The target is a bacterial YopX protein domain-containing protein.

Target sequence: MEKIIKHSGEKFKIRHYFDADVKKSIVDPDTGEIYERRLGDIEGIEIYSSTGELLGSFDYVDFENNKLIKKVIGQIY

Starting antibody Fv, numbered sequentially along each chain: VH: EVQLVQSGAEVKKPGESLKISCKGSGYTFTDSRIGWVRQMPGKGLEWMGFIYPEDSRINYAPSFQGQVTISADKSISTAYLQWSSLKASDTAMYYCARRGSGEDDTLFESWGQGTLVTVSS VL: DIQMTQSPSSLSASVGDRVTITCRASQSILVLLAWYQQKPGKAPKLLIYAADDLQSGVPSRFSGSGSGTDFTLTISSLQPEDFATYYCQQFNSLPLTFGQGTKVEIK

In silico complex, binder last:
Amino acid sequence: MEKIIKHSGEKFKIRHYFDADVKKSIVDPDTGEIYERRLGDIEGIEIYSSTGELLGSFDYVDFENNKLIKKVIGQIY
Amino acid sequence: EVQLVQSGAEVKKPGESLKISCKGSGYTFTDSRIGWVRQMPGKGLEWMGFIYPEDSRINYAPSFQGQVTISADKSISTAYLQWSSLKASDTAMYYCARRGSGEDDTLFESWGQGTLVTVSS
Amino acid sequence: DIQMTQSPSSLSASVGDRVTITCRASQSILVLLAWYQQKPGKAPKLLIYAADDLQSGVPSRFSGSGSGTDFTLTISSLQPEDFATYYCQQFNSLPLTFGQGTKVEIK
């Protein structure tokens, strides 16, 4: 799911993503062993420039929260 | 008026199971994530995980994965936190909190009153 | 994981004092930081979201500032009802993490 947000005369593409059953490689701090930990489902957004560059990914910025998304864009640009 | 009402305080022994609840009202329950936050006595706040009540998708903080079960029953607007075998170190206050959604929503703006869980021999 | 470090851990101040609490993130979180107030025996209350946006109904003596890694909560004129513990929380990435808290005591 995608939308366009305008900020300071530029268009930014916001991509809403859902990643199911996310797993993350973890290094055991005591043994140094690498193992996989299940984190579950992750929902977040990606922000793209008008030329299609990925500007950032945010696991906990709500796709529907345009005010916060604009504030984040202002910090990047 | 958004309200999150949690089940009452619990006194348990190590090894017993427990399921505590958080009932939401004043909003469409399936539109918002419900999070659980632990506060051990005299300590700070720890995020435990979220559930998406519409389809029961769950995200756990790594330190809580496998230690608790988060669930929901959307037919009664209730989220749950559950232990299969309690430890003394599970003694804490447990809060549920609603993550708002929509254009002007903020993070944890609605909290339950908390459920004190005491686990002792 | 993004670690949040608050300072001071506790402070005592008089009614009317200007109180400043800081919060440092282990990596940039842009403006993705919230401040909560918790009074004894009560659930936390959201004061400020996105670093500097005051929640509706929160007194104007509370303000937030900062971006990146360094953030500040300011109480411009401390009141007796401001006795509480204050927490910062980042929401840039999972897992969500809180600072360890700052206890404010009124002299």
């Amino acid at each position: 799911m995608e939308k366009i947000i305008k900020h300071s005369g530029e268009k930014f593409k916001i991509r809403h993503y859902f990643d199911a059953d996310v797993k993350k490689s973890i290094v055991d701090p005591d043994t140094g062993e690498i193992y996989e930990r299940r984190l579950g489902d992750i929902e977040g957004i990606e922000i793209y420039s008008s030329t299609g560059e990925l500007l950032g990914s945010f696991d906990y910025v709500d796709f529907e929260n345009n005010k916060l998304i604009k504030k984040v864009i202002g910090q990047i640009y | 008026e958004v309200q999150l009402v949690q089940s009452g305080a619990e006194v348990k022994k190590p090894g017993e199971s427990l399921k505590i609840s958080c009932k939401g009202s004043g909003y469409t329950f399936t539109d918002s994530r419900i999070g659980w936050v632990r506060q051990m006595p005299g300590k700070g706040l720890e995020w435990m995980g979220f559930i998406y009540p519409e389809d029961s998708r769950i995200n756990y903080a790594p330190s809580f994965q496998g230690q608790v079960t988060i669930s929901a029953d959307k037919s009664i607007s209730t989220a749950y936190l559950q232990w299969s075998s309690l430890k003394a170190s599970d003694t804490a206050m447990y809060y549920c909190a609603r993550r708002g959604s929509g254009e002007d929503d903020t993070l944890f703006e609605s909290w339950g009153q908390g459920t004190l869980v005491t686990v002792s021999s | 994981d993004i670690q949040m470090t608050q300072s001071p851990s506790s402070l005592s101040a008089s009614v009317g004092d200007r109180v400043t609490i800081t919060c440092r993130a282990s990596q940039s979180i842009l403006v993705l930081l919230a401040w909560y107030q918790q009074k004894p025996g009560k659930a936390p209350k959201l004061l400020i979201y996105a670093a500097d946006d005051l929640q509706s109904g929160v007194p104007s003596r509370f303000s937030g500032s900062g971006s990146g890694t360094d953030f500040t909560l300011t109480i411009s004129s401390l009141q007796p009802e401001d006795f509480a513990t204050y927490y910062c929380q980042q929401f840039n990435s999972l897992p969500l993490t809180f600072g360890q808290g700052t206890k404010v005591e009124i002299k």

All structures and effects described here are computed predictions, untested by experiment.

## Heavy-chain S101T

Problem: How does heavy-chain S101T, in CDR-H3, compare with the starting baseline?

Solution: It scores about level, so the baseline stands. S101 only grazes target D62, and the branched threonine makes no lasting contact. Heavy-chain R99 gains packing against D62, with no evident benefit.

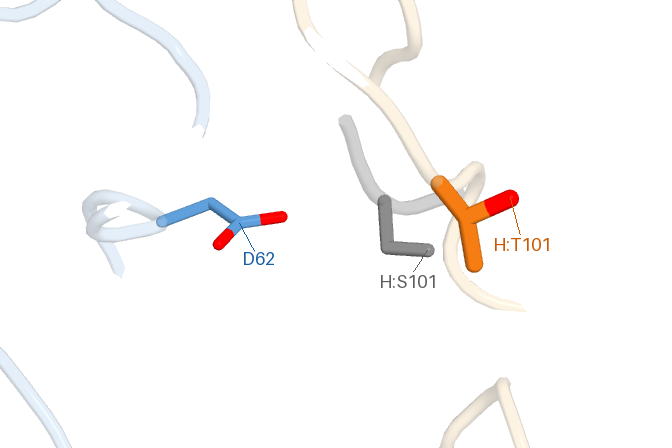
Heavy-chain S101T near target D62, with the old side chain gray, the new one orange and target residues blue. Each close-up shows one of several predicted models, with close polar atoms joined by dashes; the text goes by what most predictions agree on, which may be fewer bonds.

## Heavy-chain D104W

Problem: What does heavy-chain D104W do in CDR-H3?

Solution: It is expected neither to help nor to hurt, and is not kept. D104 has no stable partner on the target, while tryptophan rests against target K67. Covering a flexible lysine may be worth little.

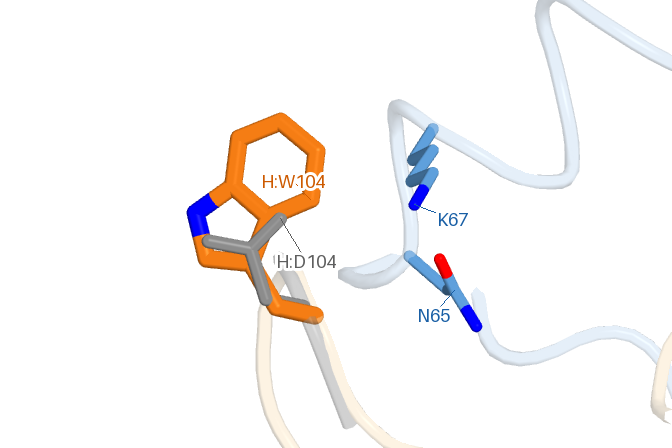
Heavy-chain D104W beside target N65 and K67.

## Heavy-chain R33L and S101K

Problem: How do heavy-chain R33L, in CDR-H1, and S101K, in CDR-H3, fare together?

Solution: The pair is predicted to boost binding and becomes the baseline. R33 merely brushes target E43 and Y60, whereas leucine packs against Y60. Where S101 skims target D62, lysine lies against it and forms salt bridges with D62 and E43. Heavy-chain Y52 loses its packing with E43. Both new side chains suit their neighbours chemically, but this mutant cannot divide the credit.

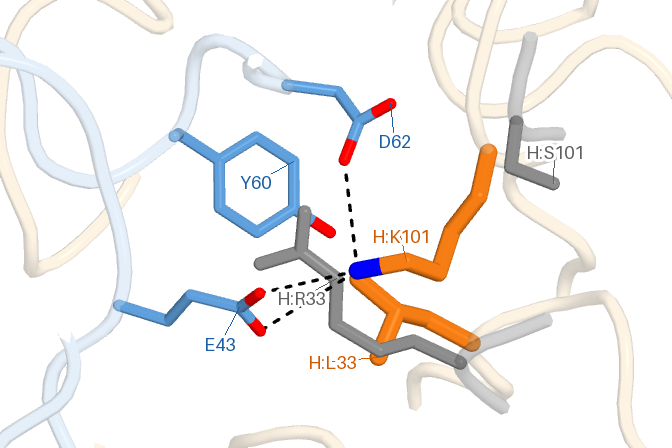
Heavy-chain R33L and S101K with target E43, Y60 and D62.

## Heavy-chain R99S and light-chain F91D

Problem: What follows from combining heavy-chain R99S and light-chain F91D, both in CDR3 loops?

Solution: The mutant scores far below the baseline and is dropped. R99 packs against target Y60 and hydrogen-bonds to its backbone, while F91 lightly touches target Y60 and L68. The mutant cannot be placed reliably, so its contacts are unknown. Serine's short reach, aspartate's charge beside nonpolar groups, or both could be responsible.

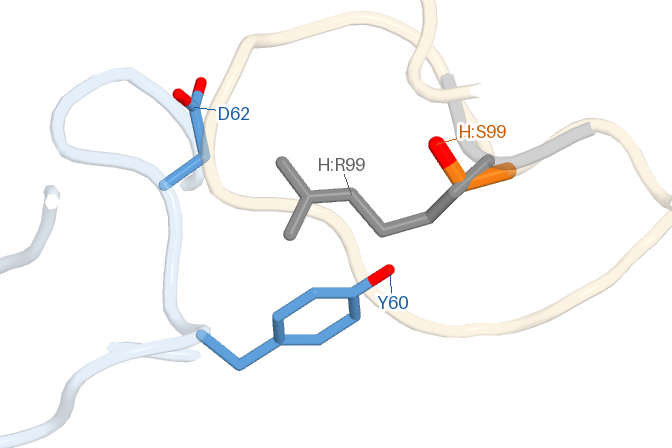
Heavy-chain R99S near target Y60 and D62, with the mutant overlaid on the baseline pose.

## Heavy-chain L107F

Problem: What is the effect of heavy-chain L107F in CDR-H3?

Solution: It is expected to hurt, so leucine stays. Both side chains pack against target Y60, and light-chain L94 gains contact with target I42. These contacts do not explain the decline, though the rigid ring may fit less comfortably.

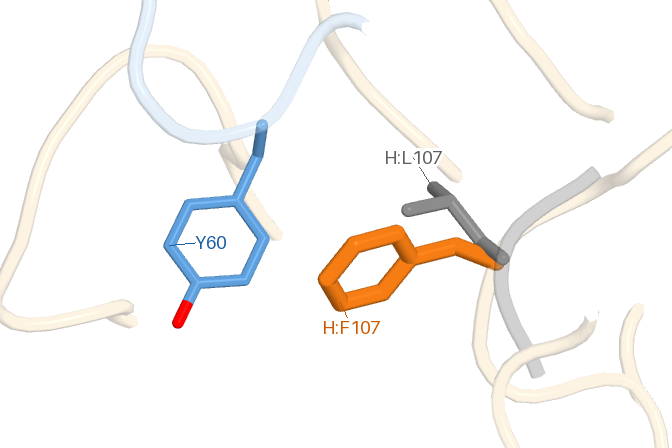
Heavy-chain L107F next to target Y60.

## Heavy-chain D105S

Problem: How does the design respond to heavy-chain D105S in CDR-H3?

Solution: Predicted binding is essentially unchanged, and the baseline remains. Either residue hydrogen-bonds to target N65 through its own backbone, which needs no particular side chain. Elsewhere, gains and losses seem to cancel: heavy-chain R99 replaces R57 in pairing with target E43, and light-chain D53 pairs with target K67, but heavy-chain R57 and I58 lose contacts with target D41.

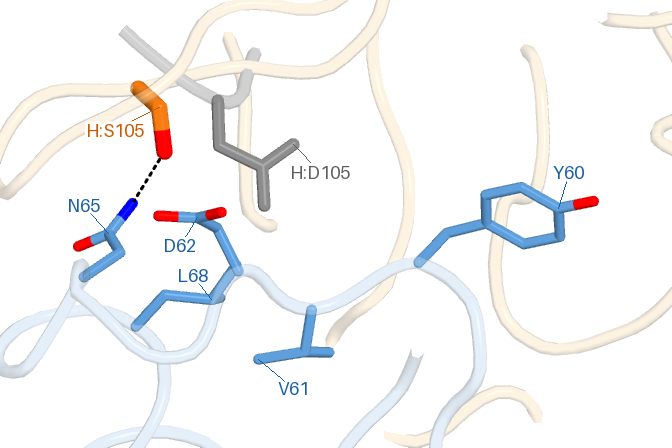
Heavy-chain D105S with target Y60, V61, D62, N65 and L68.

## Heavy-chain F108H

Problem: Where does heavy-chain F108H, in CDR-H3, stand against the baseline?

Solution: It scores above the baseline and replaces it. Phenylalanine has only a glancing contact with target Y60, and the more polar histidine an equally faint one with target N65. The benefit may be indirect, since heavy-chain Y52 and R57 now pack against target E43, and Y52 hydrogen-bonds to its backbone.

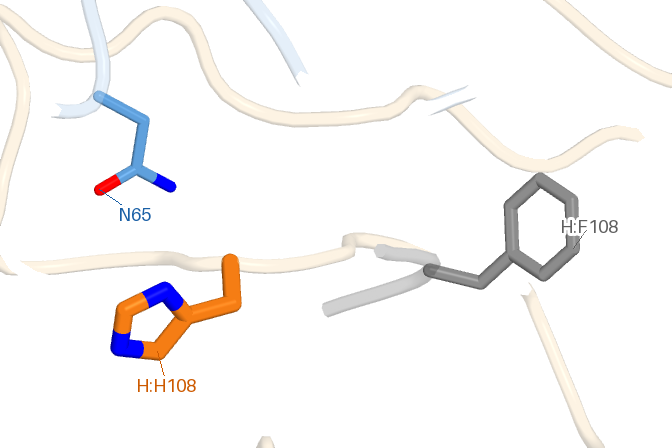
Heavy-chain F108H near target N65, with the earlier binder overlaid on the mutant's pose.

## Heavy-chain L33R and Y52R

Problem: What happens with heavy-chain L33R in CDR-H1 plus Y52R in CDR-H2?

Solution: Together they are predicted to diminish binding, and neither is kept. Like leucine, R33 packs against target Y60, and it adds a salt bridge to target D62 and a hydrogen bond to the backbone of target E43. R52 still packs against E43 but trades tyrosine's hydrogen bond for a salt bridge. Meanwhile, heavy-chain R57 loses its hold on E43. The arginines may compete for the same acidic patch, though their effects are not separated here.

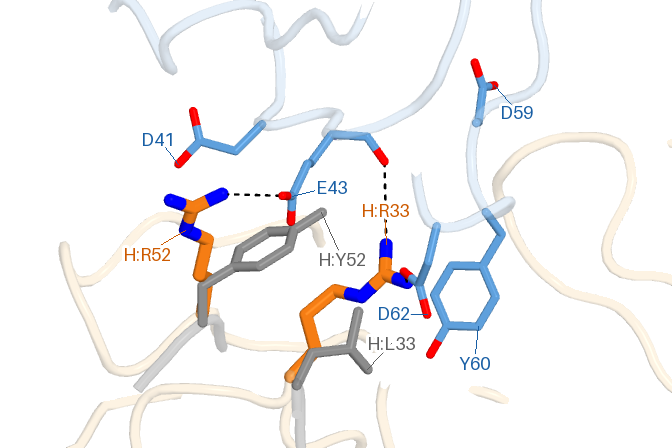
Heavy-chain L33R and Y52R among target D41, E43, D59, Y60 and D62.

## Light-chain D52R

Problem: What does light-chain D52R do in CDR-L2?

Solution: This substitution is expected to hurt badly and is discarded. D52 forms a salt bridge with target K71, and with arginine no dependable binding arrangement emerges. The reversed charge probably turns attraction into repulsion.

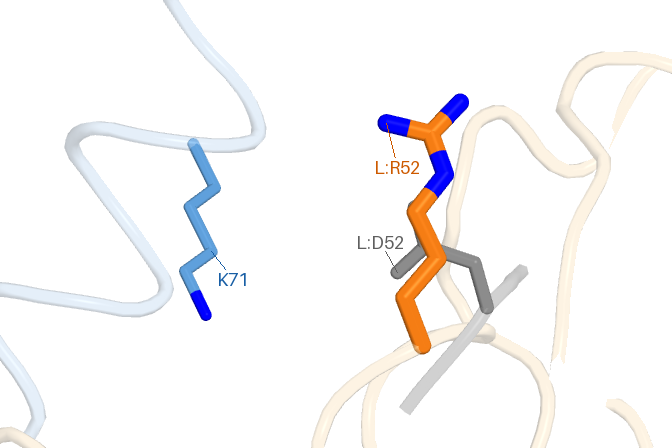
Light-chain D52R and target K71.

## Heavy-chain L33R

Problem: How does heavy-chain L33R fare alone?

Solution: It scores below the baseline, so L33 stays. Arginine keeps leucine's packing against target Y60 and adds a salt bridge with target D62. However, heavy-chain R99 loses its hydrogen bond to the Y60 backbone, and heavy-chain R57 stops packing against target E43. An extra charged side chain seems to unsettle its neighbours, suggesting that leucine contributes to the earlier paired gain.

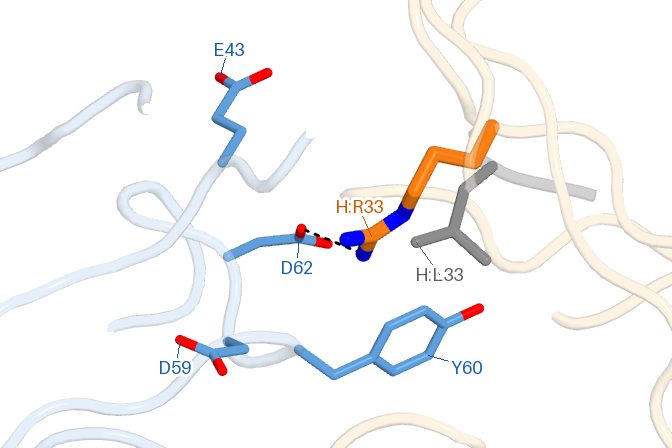
Heavy-chain L33R with target E43, D59, Y60 and D62.

## Heavy-chain Y52F

Problem: What comes of heavy-chain Y52F, which removes a hydroxyl in CDR-H2?

Solution: The change is expected to help, and this mutant becomes the baseline. Phenylalanine gives up tyrosine's hydrogen bond to the backbone of target E43, still packs against E43, and also reaches target F18. Heavy-chain R99 now bonds to the E43 backbone and heavy-chain R57 to that of target G40, although heavy-chain I58 and N59 lose hydrogen bonds. A nonpolar ring plausibly suits F18, with R99 taking over the hydroxyl's role.

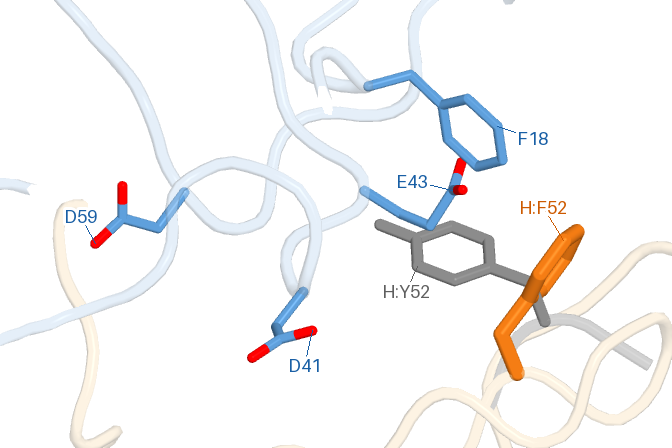
Heavy-chain Y52F with target F18, D41, E43 and D59.

## Heavy-chain L33R with F52 in place

Problem: How does heavy-chain L33R behave now that the baseline carries F52?

Solution: It is predicted to diminish binding sharply, and leucine is retained. L33 packs against target E43 and Y60, while arginine keeps only Y60 and pairs with target D62. Heavy-chain I58 and N59 regain hydrogen bonds, but heavy-chain R57 loses its bond to target G40, and R99 its bonds to E43 and Y60. The new salt bridge apparently cannot repay that disruption.

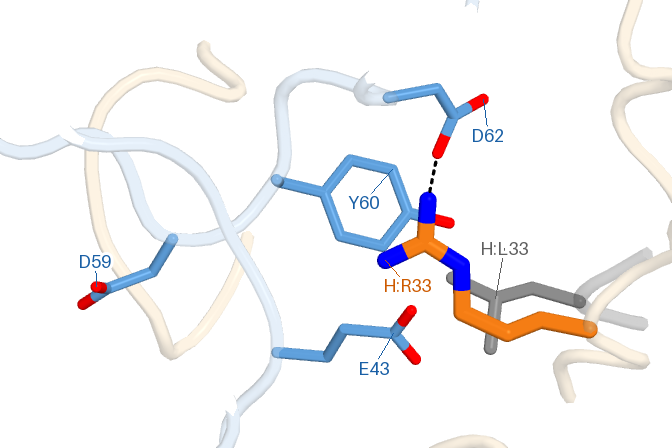
Heavy-chain L33R in the F52 background, with target E43, D59, Y60 and D62.

## Heavy-chain R57T

Problem: What is the effect of heavy-chain R57T in CDR-H2?

Solution: The mutant scores below the baseline and is set aside. R57 packs against target F18, hydrogen-bonds to the backbone of target G40 and forms a salt bridge with target E43. Threonine only packs against target D41, probably lacking the length and charge to do more.

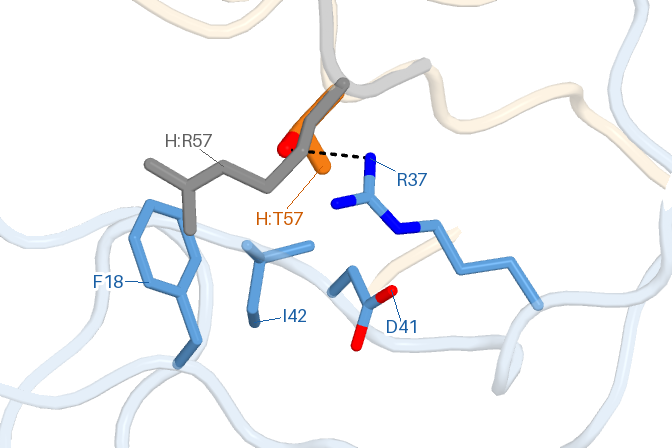
Heavy-chain R57T near target F18, R37, D41 and I42, with the earlier binder overlaid on the mutant's pose.

## Heavy-chain R57G

Problem: What does heavy-chain R57G do at the same position?

Solution: Glycine is expected to hurt greatly, so arginine stays. The contacts with target F18, G40 and E43 vanish without replacement. Hydrogen bonds from heavy-chain R99 to E43 and from light-chain N92 to target D59 also disappear. Threonine's remaining packing may explain its milder penalty, and glycine may also loosen the loop.

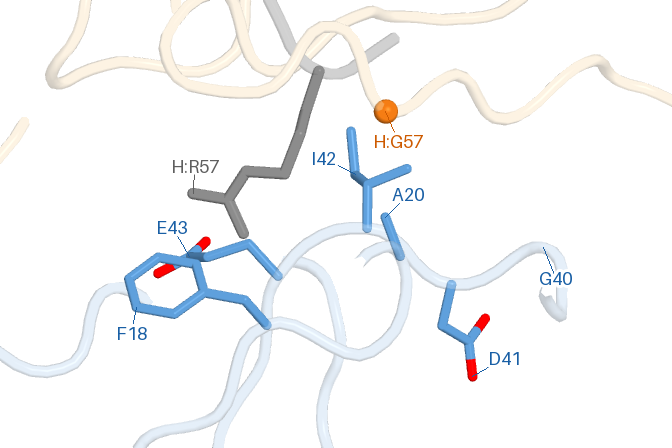
Heavy-chain R57G with target F18, A20, G40, D41, I42 and E43.

## Heavy-chain R99Q

Problem: How does heavy-chain R99Q, in CDR-H3, compare with the baseline?

Solution: It scores far below and is not kept. R99 hydrogen-bonds to the backbones of target E43 and Y60 and packs against Y60 and D62, whereas glutamine scarcely reaches Y60. Heavy-chain G102 also loses its hydrogen bond to target D62. A shorter, neutral side chain seems unable to span this acidic site, which fits the earlier mutant containing R99S.

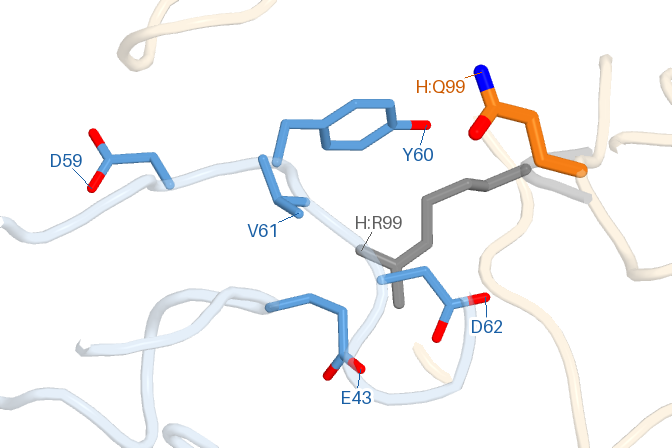
Heavy-chain R99Q with target E43, D59, Y60, V61 and D62.

## What the target wants

The best design carries heavy-chain R33L, Y52F, S101K and F108H. It scores far above the starting design, with moderate confidence in its predicted interface.

Final sequence: VH: EVQLVQSGAEVKKPGESLKISCKGSGYTFTDSLIGWVRQMPGKGLEWMGFIFPEDSRINYAPSFQGQVTISADKSISTAYLQWSSLKASDTAMYYCARRGKGEDDTLHESWGQGTLVTVSS VL: DIQMTQSPSSLSASVGDRVTITCRASQSILVLLAWYQQKPGKAPKLLIYAADDLQSGVPSRFSGSGSGTDFTLTISSLQPEDFATYYCQQFNSLPLTFGQGTKVEIK

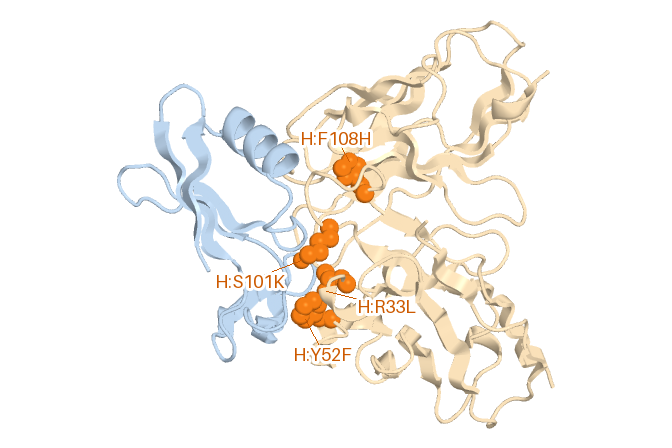
The final complex, with the target pale blue, the binder pale orange and side chains that differ from the start as orange spheres.

The predictions favor nonpolar packing around target Y60, supplied by heavy-chain L33 and F50 and light-chain F91 and L96, and a phenylalanine at heavy-chain 52 against target F18. Light-chain L30 and L32 cover a hydrophobic patch around target F58, though neither is varied here.

They also favor long, positive side chains at particular spots along the acidic loops: heavy-chain R57 at target E43, and R99 between E43, Y60 and D62. Heavy-chain K101, which now pairs with target E64, fits this pattern but is never assessed alone. Opposite target K71, light-chain 52 is best left acidic. Histidine is preferred to phenylalanine at heavy-chain 108, perhaps indirectly, while the substitutions at heavy-chain 104 and 105 make little difference.

The changes to avoid are shortening heavy-chain R57 or R99, reversing the charge of light-chain D52, and placing phenylalanine at heavy-chain 107 or arginine at heavy-chain 33. Even beside an acidic surface, an added salt bridge can accompany weaker predicted binding when neighbouring contacts are lost.